# Reading a Nanobody Interface on the Sulfur Carrier ThiS

## The target and the starting pose

The target was ThiS, a sulfur carrier protein from Hyphomicrobiales that takes part in making thiamin. The binder was a nanobody, a single antibody domain that meets its target mainly through three loops, CDR1 to CDR3. Structures and binding outcomes alike were computed, and nothing here was measured. Residues are numbered straight along each chain, not by an antibody scheme.

Target sequence: MRMTVNGEARDTEVRTLAALWAAETAHLEPPSRRGFAIALNGEVVRAAHWDDTIIDEGDRVEIIRAVAGG

Starting binder sequence: QVQLQESGGGLVQAGGSLRLSCAASGNTLSSKKMGWYRQAPGKEREFVAAISRRGNTLYADSVKGRFTISRDNAKNTVYLQMNSLKPEDTAVYYCASHFSDYWGQGTQVTVSS

In silico complex, binder last:
Amino acid sequence: MRMTVNGEARDTEVRTLAALWAAETAHLEPPSRRGFAIALNGEVVRAAHWDDTIIDEGDRVEIIRAVAGG
Amino acid sequence: QVQLQESGGGLVQAGGSLRLSCAASGNTLSSKKMGWYRQAPGKEREFVAAISRRGNTLYADSVKGRFTISRDNAKNTVYLQMNSLKPEDTAVYYCASHFSDYWGQGTQVTVSS
Repeated sequence: MRMTVNGEARDTEVRTLAALWAAETAHLEPPSRRGFAIALNGEVVRAAHWDDTIIDEGDRVEIIRAVAGG
Repeated sequence: QVQLQESGGGLVQAGGSLRLSCAASGNTLSSKKMGWYRQAPGKEREFVAAISRRGNTLYADSVKGRFTISRDNAKNTVYLQMNSLKPEDTAVYYCASHFSDYWGQGTQVTVSS
């Protein structure tokens, strides 16, 4: 499945935003959803819904650390 | 802006079937990921099923093999076919798009023993 994460192309087999987030944050120990925001095709998805949000071919995902004051 | 209306709920005996509908107005659903959720009295709202814009599906373990989500883009409608219903399926069922702020009034499903 081809899609983009933060503007960069990905070829992945993960099926949910939660699995995508886990793959993109695997370098963190321990990983925590706290402090992250995800937008799917320009719409923010609350962390409680990452597990039930399917990703499709051609989806655009933005994974952002929540930085205070930005 | 999308307005969602759930329908098709009712009272049914255990082992029975119902089909819920989620009709959208204002915008098309064909470009949207859609989901069904349910909430029983005194419990937290829980995920039931989701369908992507390309037709990929995801189900909660408690409903796998019994419920089927589908979409008819020509009718701008998402369905939840519920088979082999159990009393624990009793809840108000809601549909949502991209898990946005809008949760309609829902449709009551009551499964009697």

The modelled site on ThiS was largely acidic (E43, D52, D56, E57, D59), with nonpolar L40 and I54 among the acids and basic R15 and R46 nearby. In the starting design, binder K32 and K33 in CDR1 and R53 in CDR2 formed salt bridges with the acids. S52 and N56 hydrogen-bonded to D56, and L58 lay against D52 and I54. In CDR3, H98 touched E43 while F99 covered H49, D52 and T53. Framework residues Y37, F47 and W103 completed the contact.

Each variant below is compared with the running best, which at first was this design.

## CDR1 and CDR3 at the edge of the site

The first variant joined K32->R in CDR1 to F99->L in CDR3. As long as both mutations were included, the binder was predicted to track the running best closely. R32 kept the salt bridge with the target's E43. L99 gave up F99's contacts with H49, D52 and T53 and touched E43 instead, while K33 gained contact with T53. Arginine and lysine carry the same charge, which probably explains why the salt bridge survived. The running best stayed as it was.

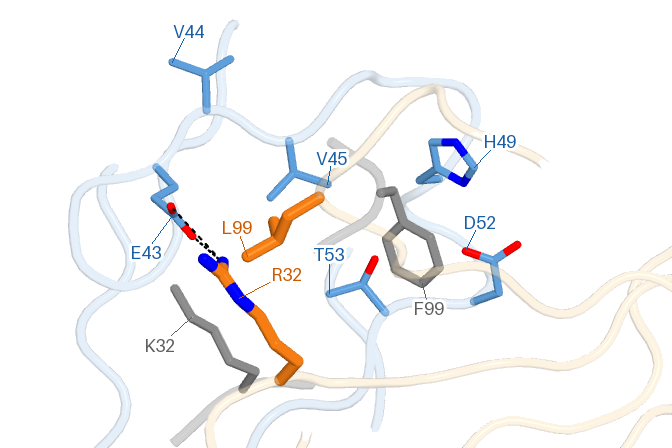
Close-up of K32->R and F99->L, with old side chains gray, new ones orange, and target residues E43, V44, V45, H49, D52 and T53 blue. Only one of the repeated predictions is pictured each time, with dashes for its possible hydrogen bonds; the text goes by what most predictions agree on, which may be fewer bonds.

## The CDR2 strand and its rim

Next came A50->N with S52->A, both in CDR2. Predicted binding to the target after these mutations: reduced, tentatively. A50 had only grazed D52 and I54, whereas S52 had rested on I54 and hydrogen-bonded to D56. The model gave no trustworthy placement for the new side chains. Alanine cannot make a side-chain hydrogen bond, so losing the one to D56 may have contributed. Neither mutation was kept.

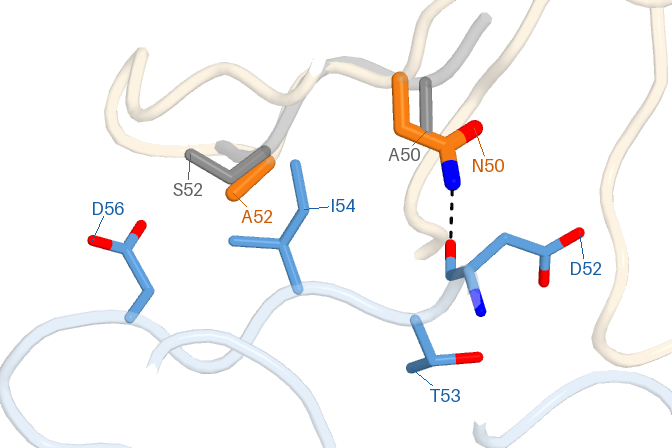
Close-up of A50->N and S52->A beside target residues D52, T53, I54 and D56.

The third variant put A50->K together with T57->V, at the far end of CDR2. Under this pair, the interface with the target was predicted to become weaker. A50 had made only slight contact with D52 and I54, and T57 had reached R15 through its backbone. The new contacts could not be read with confidence. Lysine is much larger than alanine and may not have fitted at position 50. The running best was unchanged.

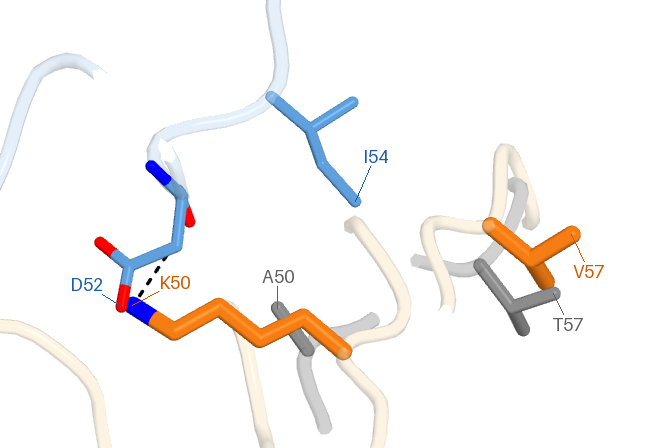
Close-up of A50->K and T57->V beside target residues D52 and I54.

The fourth variant combined R54->K in CDR2 with H98->I in CDR3. As long as both were included, the binder was predicted to run level with the running best. K54 kept contact with D56 and the side-chain hydrogen bond to the backbone of E57, but lost R54's contact with the rest of E57. I98 moved from E43 to T53. Lysine's retained positive charge plausibly suited the acidic surroundings. Neither mutation was carried forward.

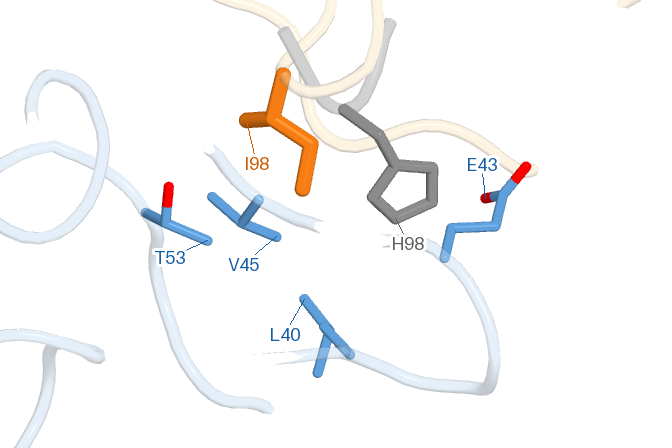
Close-up of H98->I beside target residues L40, E43, V45 and T53.

The fifth variant returned to the strand with A50->L and S52->D. Predicted binding to the target after these changes: reduced, tentatively. Before them, A50 lay lightly near D52 and I54, and S52 held I54 and D56. No reliable new pose emerged. An aspartate at position 52 would probably be repelled by the target's D56, though leucine's extra bulk was tested at the same time. The running best stood.

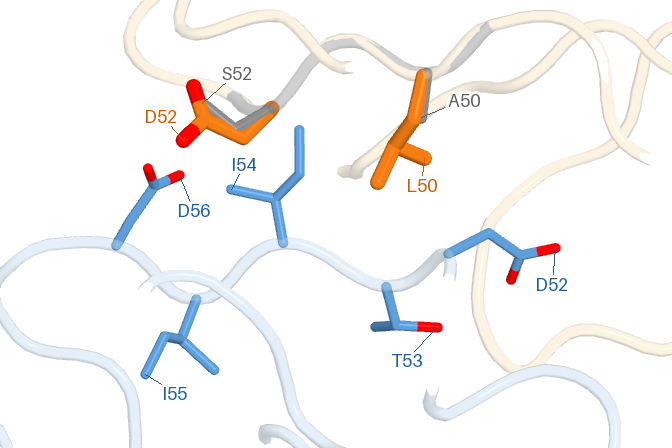
Close-up of A50->L and S52->D, laid onto the earlier design's pose, beside target residues D52, T53, I54, I55 and D56.

## L58 and its neighbors across the site

The sixth variant paired L58->R, at the end of CDR2, with F99->L in CDR3. Under these mutations, the interface was predicted to become weaker. L58 had lain against D52 and I54, and F99 against H49, D52 and T53; the replacements had no dependable placement. F99->L had already appeared in a variant that held level, so suspicion leans toward L58->R, where a charged side chain replaced a nonpolar one beside I54. The pair was dropped.

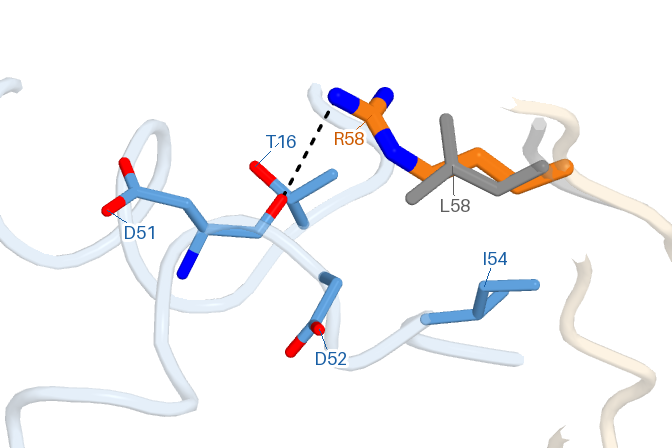
Close-up of L58->R beside target residues T16, D51, D52 and I54.

Then R54->S in CDR2 was tried with D101->S in CDR3. As long as both were present, the binder was predicted to perform about as well as the running best. S54 exchanged R54's contacts with D56 and E57 for a hydrogen bond to D56. D101 had only brushed R46, and S101 made no steady contact. L58 gained T16, while Y37 lost its packing against H49. Serine's small polar side chain could still serve D56, which may have offset the lost reach. The running best remained.

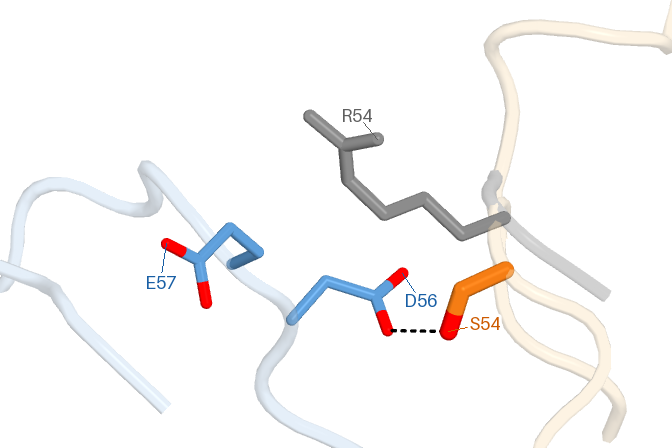
Close-up of R54->S beside target residues D56 and E57.

L58->R came back in the eighth variant, now beside D101->W. Predicted binding to the target after this pair: reduced, tentatively. L58's contacts with D52 and I54 and D101's slight touch on R46 were both put at risk, and the new pose was too uncertain to interpret. Tryptophan also removed a negative charge near the basic R46, a plausible cost. The two effects cannot be separated, and neither mutation was kept.

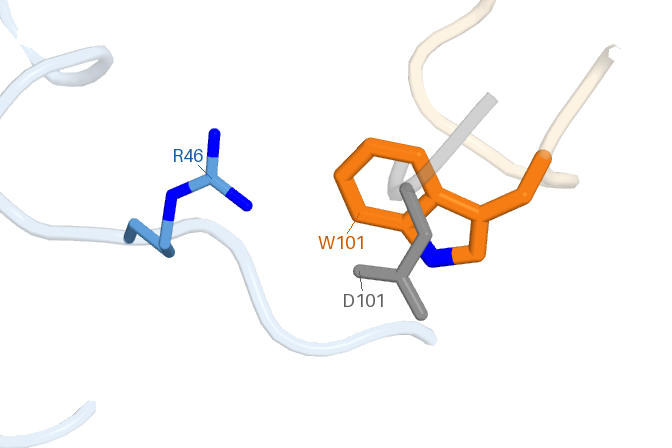
Close-up of D101->W, laid onto the earlier design's pose, beside target residue R46.

The ninth variant carried T57->Y in CDR2 and F99->R in CDR3. Under this pair, the interface was predicted to become weaker. T57 had used its backbone to hydrogen-bond R15, and F99 had covered H49, D52 and T53. The model did not settle on new contacts. Arginine gave up the aromatic surface of F99, which its charge near D52 may not have repaid. The running best was retained.

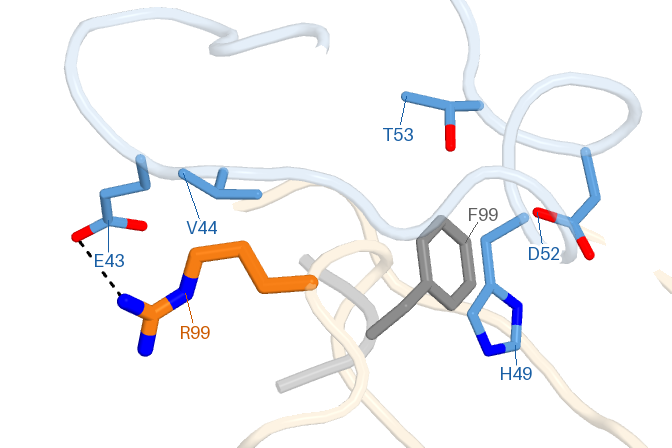
Close-up of F99->R beside target residues E43, V44, H49, D52 and T53.

## The core of CDR2, with K33 alongside

The tenth variant changed two CDR2 residues, I51->F and R54->P. As long as they were included, the binder was predicted to underperform the running best. I51 had made marginal contact with I54; R54 had touched D56 and E57 and hydrogen-bonded to the backbone of E57. The new arrangement could not be trusted. Proline has no side-chain group to replace that hydrogen bond, a likely part of the cost. Both changes were discarded.

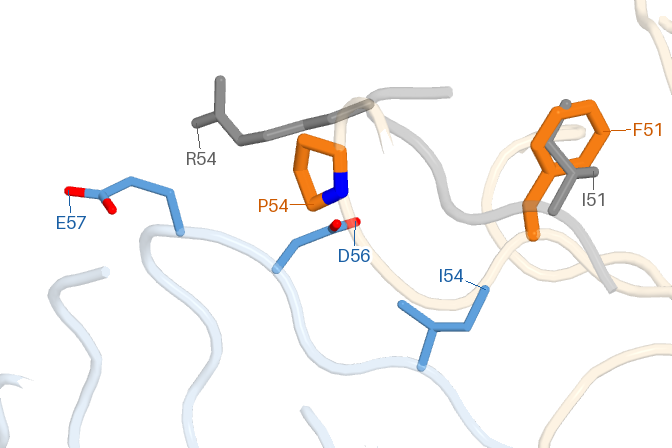
Close-up of I51->F and R54->P, laid onto the earlier design's pose, beside target residues I54, D56 and E57.

The eleventh variant joined K33->R in CDR1 to S52->N in CDR2. Predicted binding to the target afterward: reduced, tentatively. K33 had touched L40 and I54, hydrogen-bonded to the backbone of I54, and formed salt bridges with D56 and D59. S52 had held I54 and D56. Neither new side chain was placed confidently. Both replacements are larger, so crowding is possible, but the contacts do not settle it. The running best did not change.

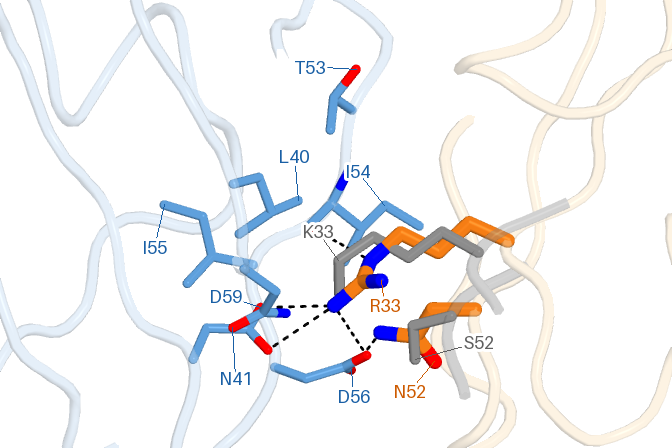
Close-up of K33->R and S52->N beside target residues L40, N41, T53, I54, I55, D56 and D59.

A50->V and R53->K, both in CDR2, made up the twelfth variant. Under them, the interface was predicted to become weaker. A50 had little contact to lose, but R53 had bonded to D56 through its backbone and formed a salt bridge with D59. No dependable contacts were seen afterward. Since lysine keeps the charge of arginine, charge alone does not explain the result; valine's added bulk may have mattered. The pair was set aside.

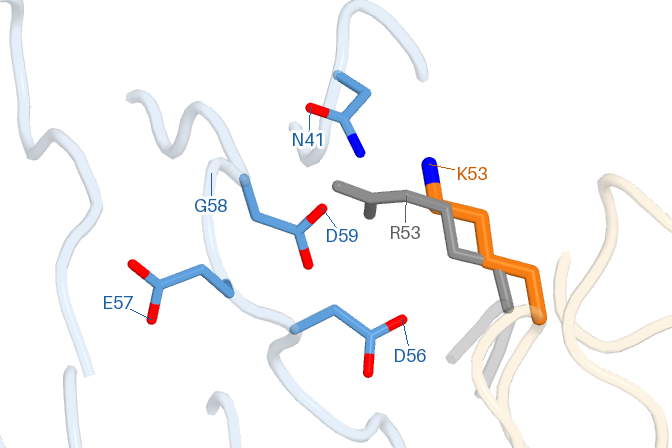
Close-up of R53->K beside target residues N41, D56, E57, G58 and D59.

## CDR1 facing CDR3

The next variant paired K33->D in CDR1 with F99->H in CDR3. As long as both were included, the binder was predicted to outbind the running best by a wide margin. D33 lost both salt bridges and the contacts with L40 and I54, touching only T53. H99 left H49, D52 and T53 for E43 and a side-chain hydrogen bond to the backbone of V44. Elsewhere, K32 touched E43, R53 hydrogen-bonded to N41, and N56 gained contact with D56, while R53's backbone bond to D56 and R54's contact with E57 disappeared. An acid facing an acidic patch would normally be expected to cost binding, so these contacts do not explain the size of the gain. Both mutations entered the running best.

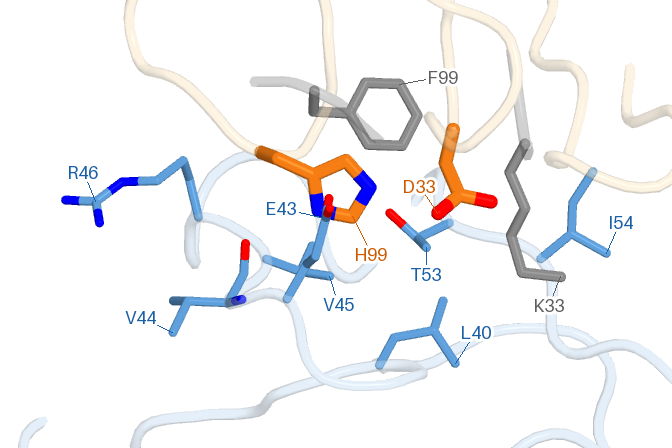
Close-up of K33->D and F99->H beside target residues L40, E43, V44, V45, R46, T53 and I54.

From that design, R54->Q in CDR2 was combined with H99->I in CDR3. Predicted binding to the target after these mutations: improved, tentatively. Q54 kept R54's contact with D56 and bond to the backbone of E57, and added a backbone hydrogen bond to D56. I99 lost the bond to V44 but touched E43, V45 and T53. R53 regained its backbone bond to D56 and packed there, though it lost N41; K32 released E43, and D33 left T53 to sit near like-charged D56. Nonpolar isoleucine probably suited V45. Both mutations were kept.

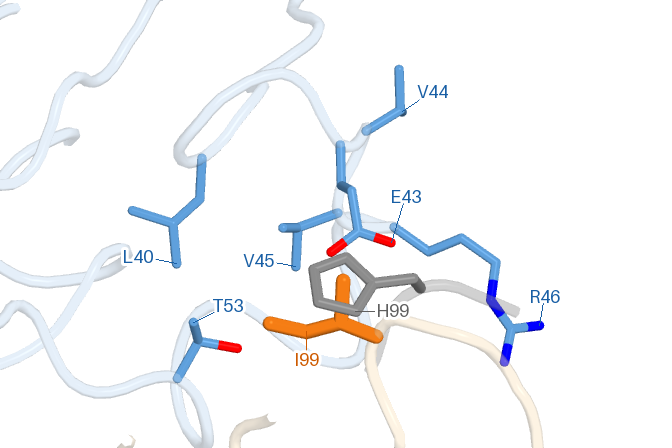
Close-up of H99->I beside target residues L40, E43, V44, V45, R46 and T53.

## The tips of CDR2 and CDR3

Two tyrosines came next in CDR2, Q54->Y and N56->Y. Under this pair, the interface was predicted to become much weaker. Y54 still touched D56 but lost Q54's hydrogen bonds to D56 and the backbone of E57. Y56 exchanged N56's bond to D56 for contact with R15 and I54. R53 also lost its backbone bond and packing at D56, and D33 no longer sat near that acid. The bulky rings probably disturbed this polar cluster. The running best was left alone.

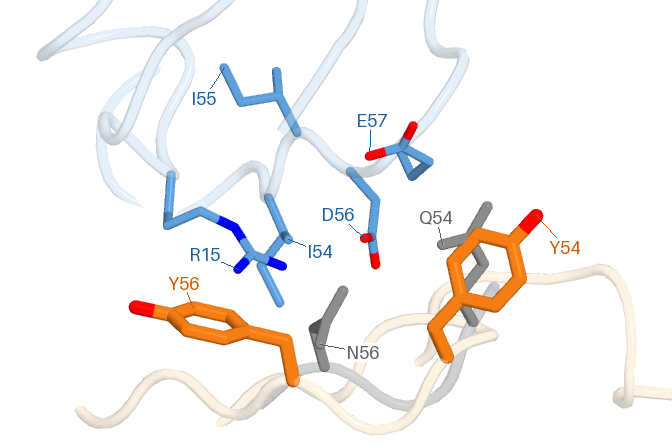
Close-up of Q54->Y and N56->Y beside target residues R15, I54, I55, D56 and E57.

The following variant took S31->N in CDR1 and H98->Y in CDR3. As long as both were included, the binder was predicted to outbind the running best. Position 31 had no steady target contact before or after. Y98 kept H98's contact with H49 and its side-chain hydrogen bond to the backbone of D52, and added packing against D52. Tyrosine's larger aromatic side chain may account for that extra contact, though S31->N was not tested apart. Both mutations joined the running best.

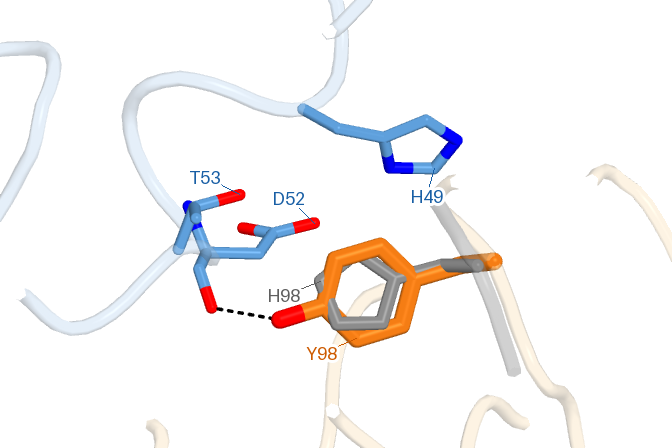
Close-up of H98->Y beside target residues H49, D52 and T53.

The last variant reversed two earlier changes, with Q54->R in CDR2 and Y98->H in CDR3. Predicted binding to the target afterward: much reduced, tentatively. R54 kept contact with D56 and the bond to the backbone of E57, but lost the backbone bond to D56. H98 kept H49 and the bond to D52's backbone, but no longer packed on D52. I99 gained T53, while R53 lost its bonds to D56 and the backbone of I54. Histidine's smaller size may explain the lost packing, but not the full drop. Neither reversal was kept.

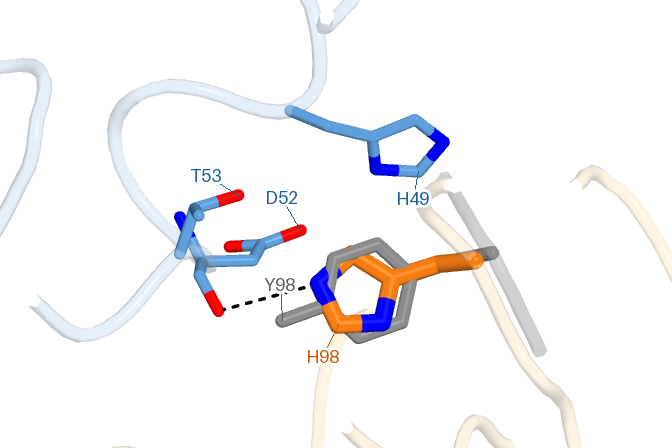
Close-up of Y98->H beside target residues H49, D52 and T53.

## The finished interface

The overall best was therefore the design carrying S31->N, K33->D, R54->Q, H98->Y and F99->I, predicted to bind far better than the start.

Final binder sequence: QVQLQESGGGLVQAGGSLRLSCAASGNTLSNKDMGWYRQAPGKEREFVAAISRQGNTLYADSVKGRFTISRDNAKNTVYLQMNSLKPEDTAVYYCASYISDYWGQGTQVTVSS

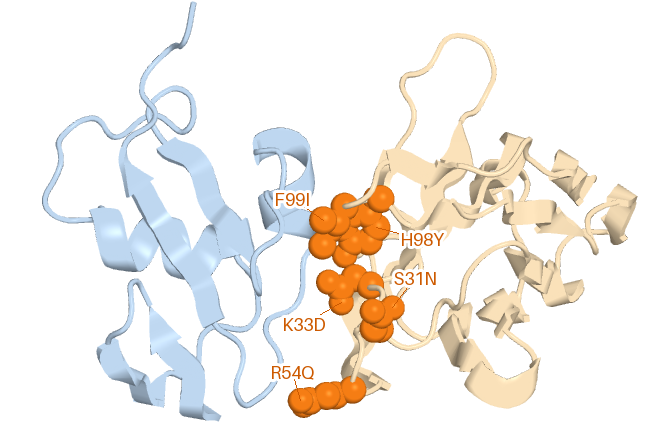
The whole final complex, with the target pale blue, the binder pale orange, and the side chains that differ from the start shown as orange spheres.

## What this target wants from a binder

The predictions favor a CDR2 that meets D56 and its neighbors with compact polar side chains. S52 and N56 both hydrogen-bonded to D56 in the final model, and every replacement tried at either position came out worse, though always with a partner mutation. Glutamine was the favored choice at position 54. Lysine and serine there held level with the original arginine, while proline and tyrosine appeared in losing pairs. R53 supplied salt bridges to D56 and D59, and even lysine in its place came with a loss.

Position 50 seems to want a small side chain: asparagine, lysine, leucine and valine all accompanied weaker predictions. L58 should stay nonpolar against I54, since arginine lost in both pairings. T57 reached R15 through its backbone, and neither valine nor tyrosine helped there.

In CDR3, the predictions favor an aromatic side chain that can also hydrogen-bond at position 98, where tyrosine met H49 and D52, and a nonpolar isoleucine at position 99, against E43 and V45. Arginine at 99 fared poorly, and leucine's results depended on its partner. D101 formed a salt bridge with R46 in the final model, a sensible reason to keep an acid there, though serine had cost little in the starting design.

Position 33 calls for the most caution. Aspartate arrived with the largest gain, yet it sat near like-charged D56, and it was never tested apart from the change at 99. Positive charge does suit this acidic surface at R53, but the predictions do not favor adding it everywhere. The things to avoid are bulk at position 50, charge at position 58, and large rings at positions 54 and 56.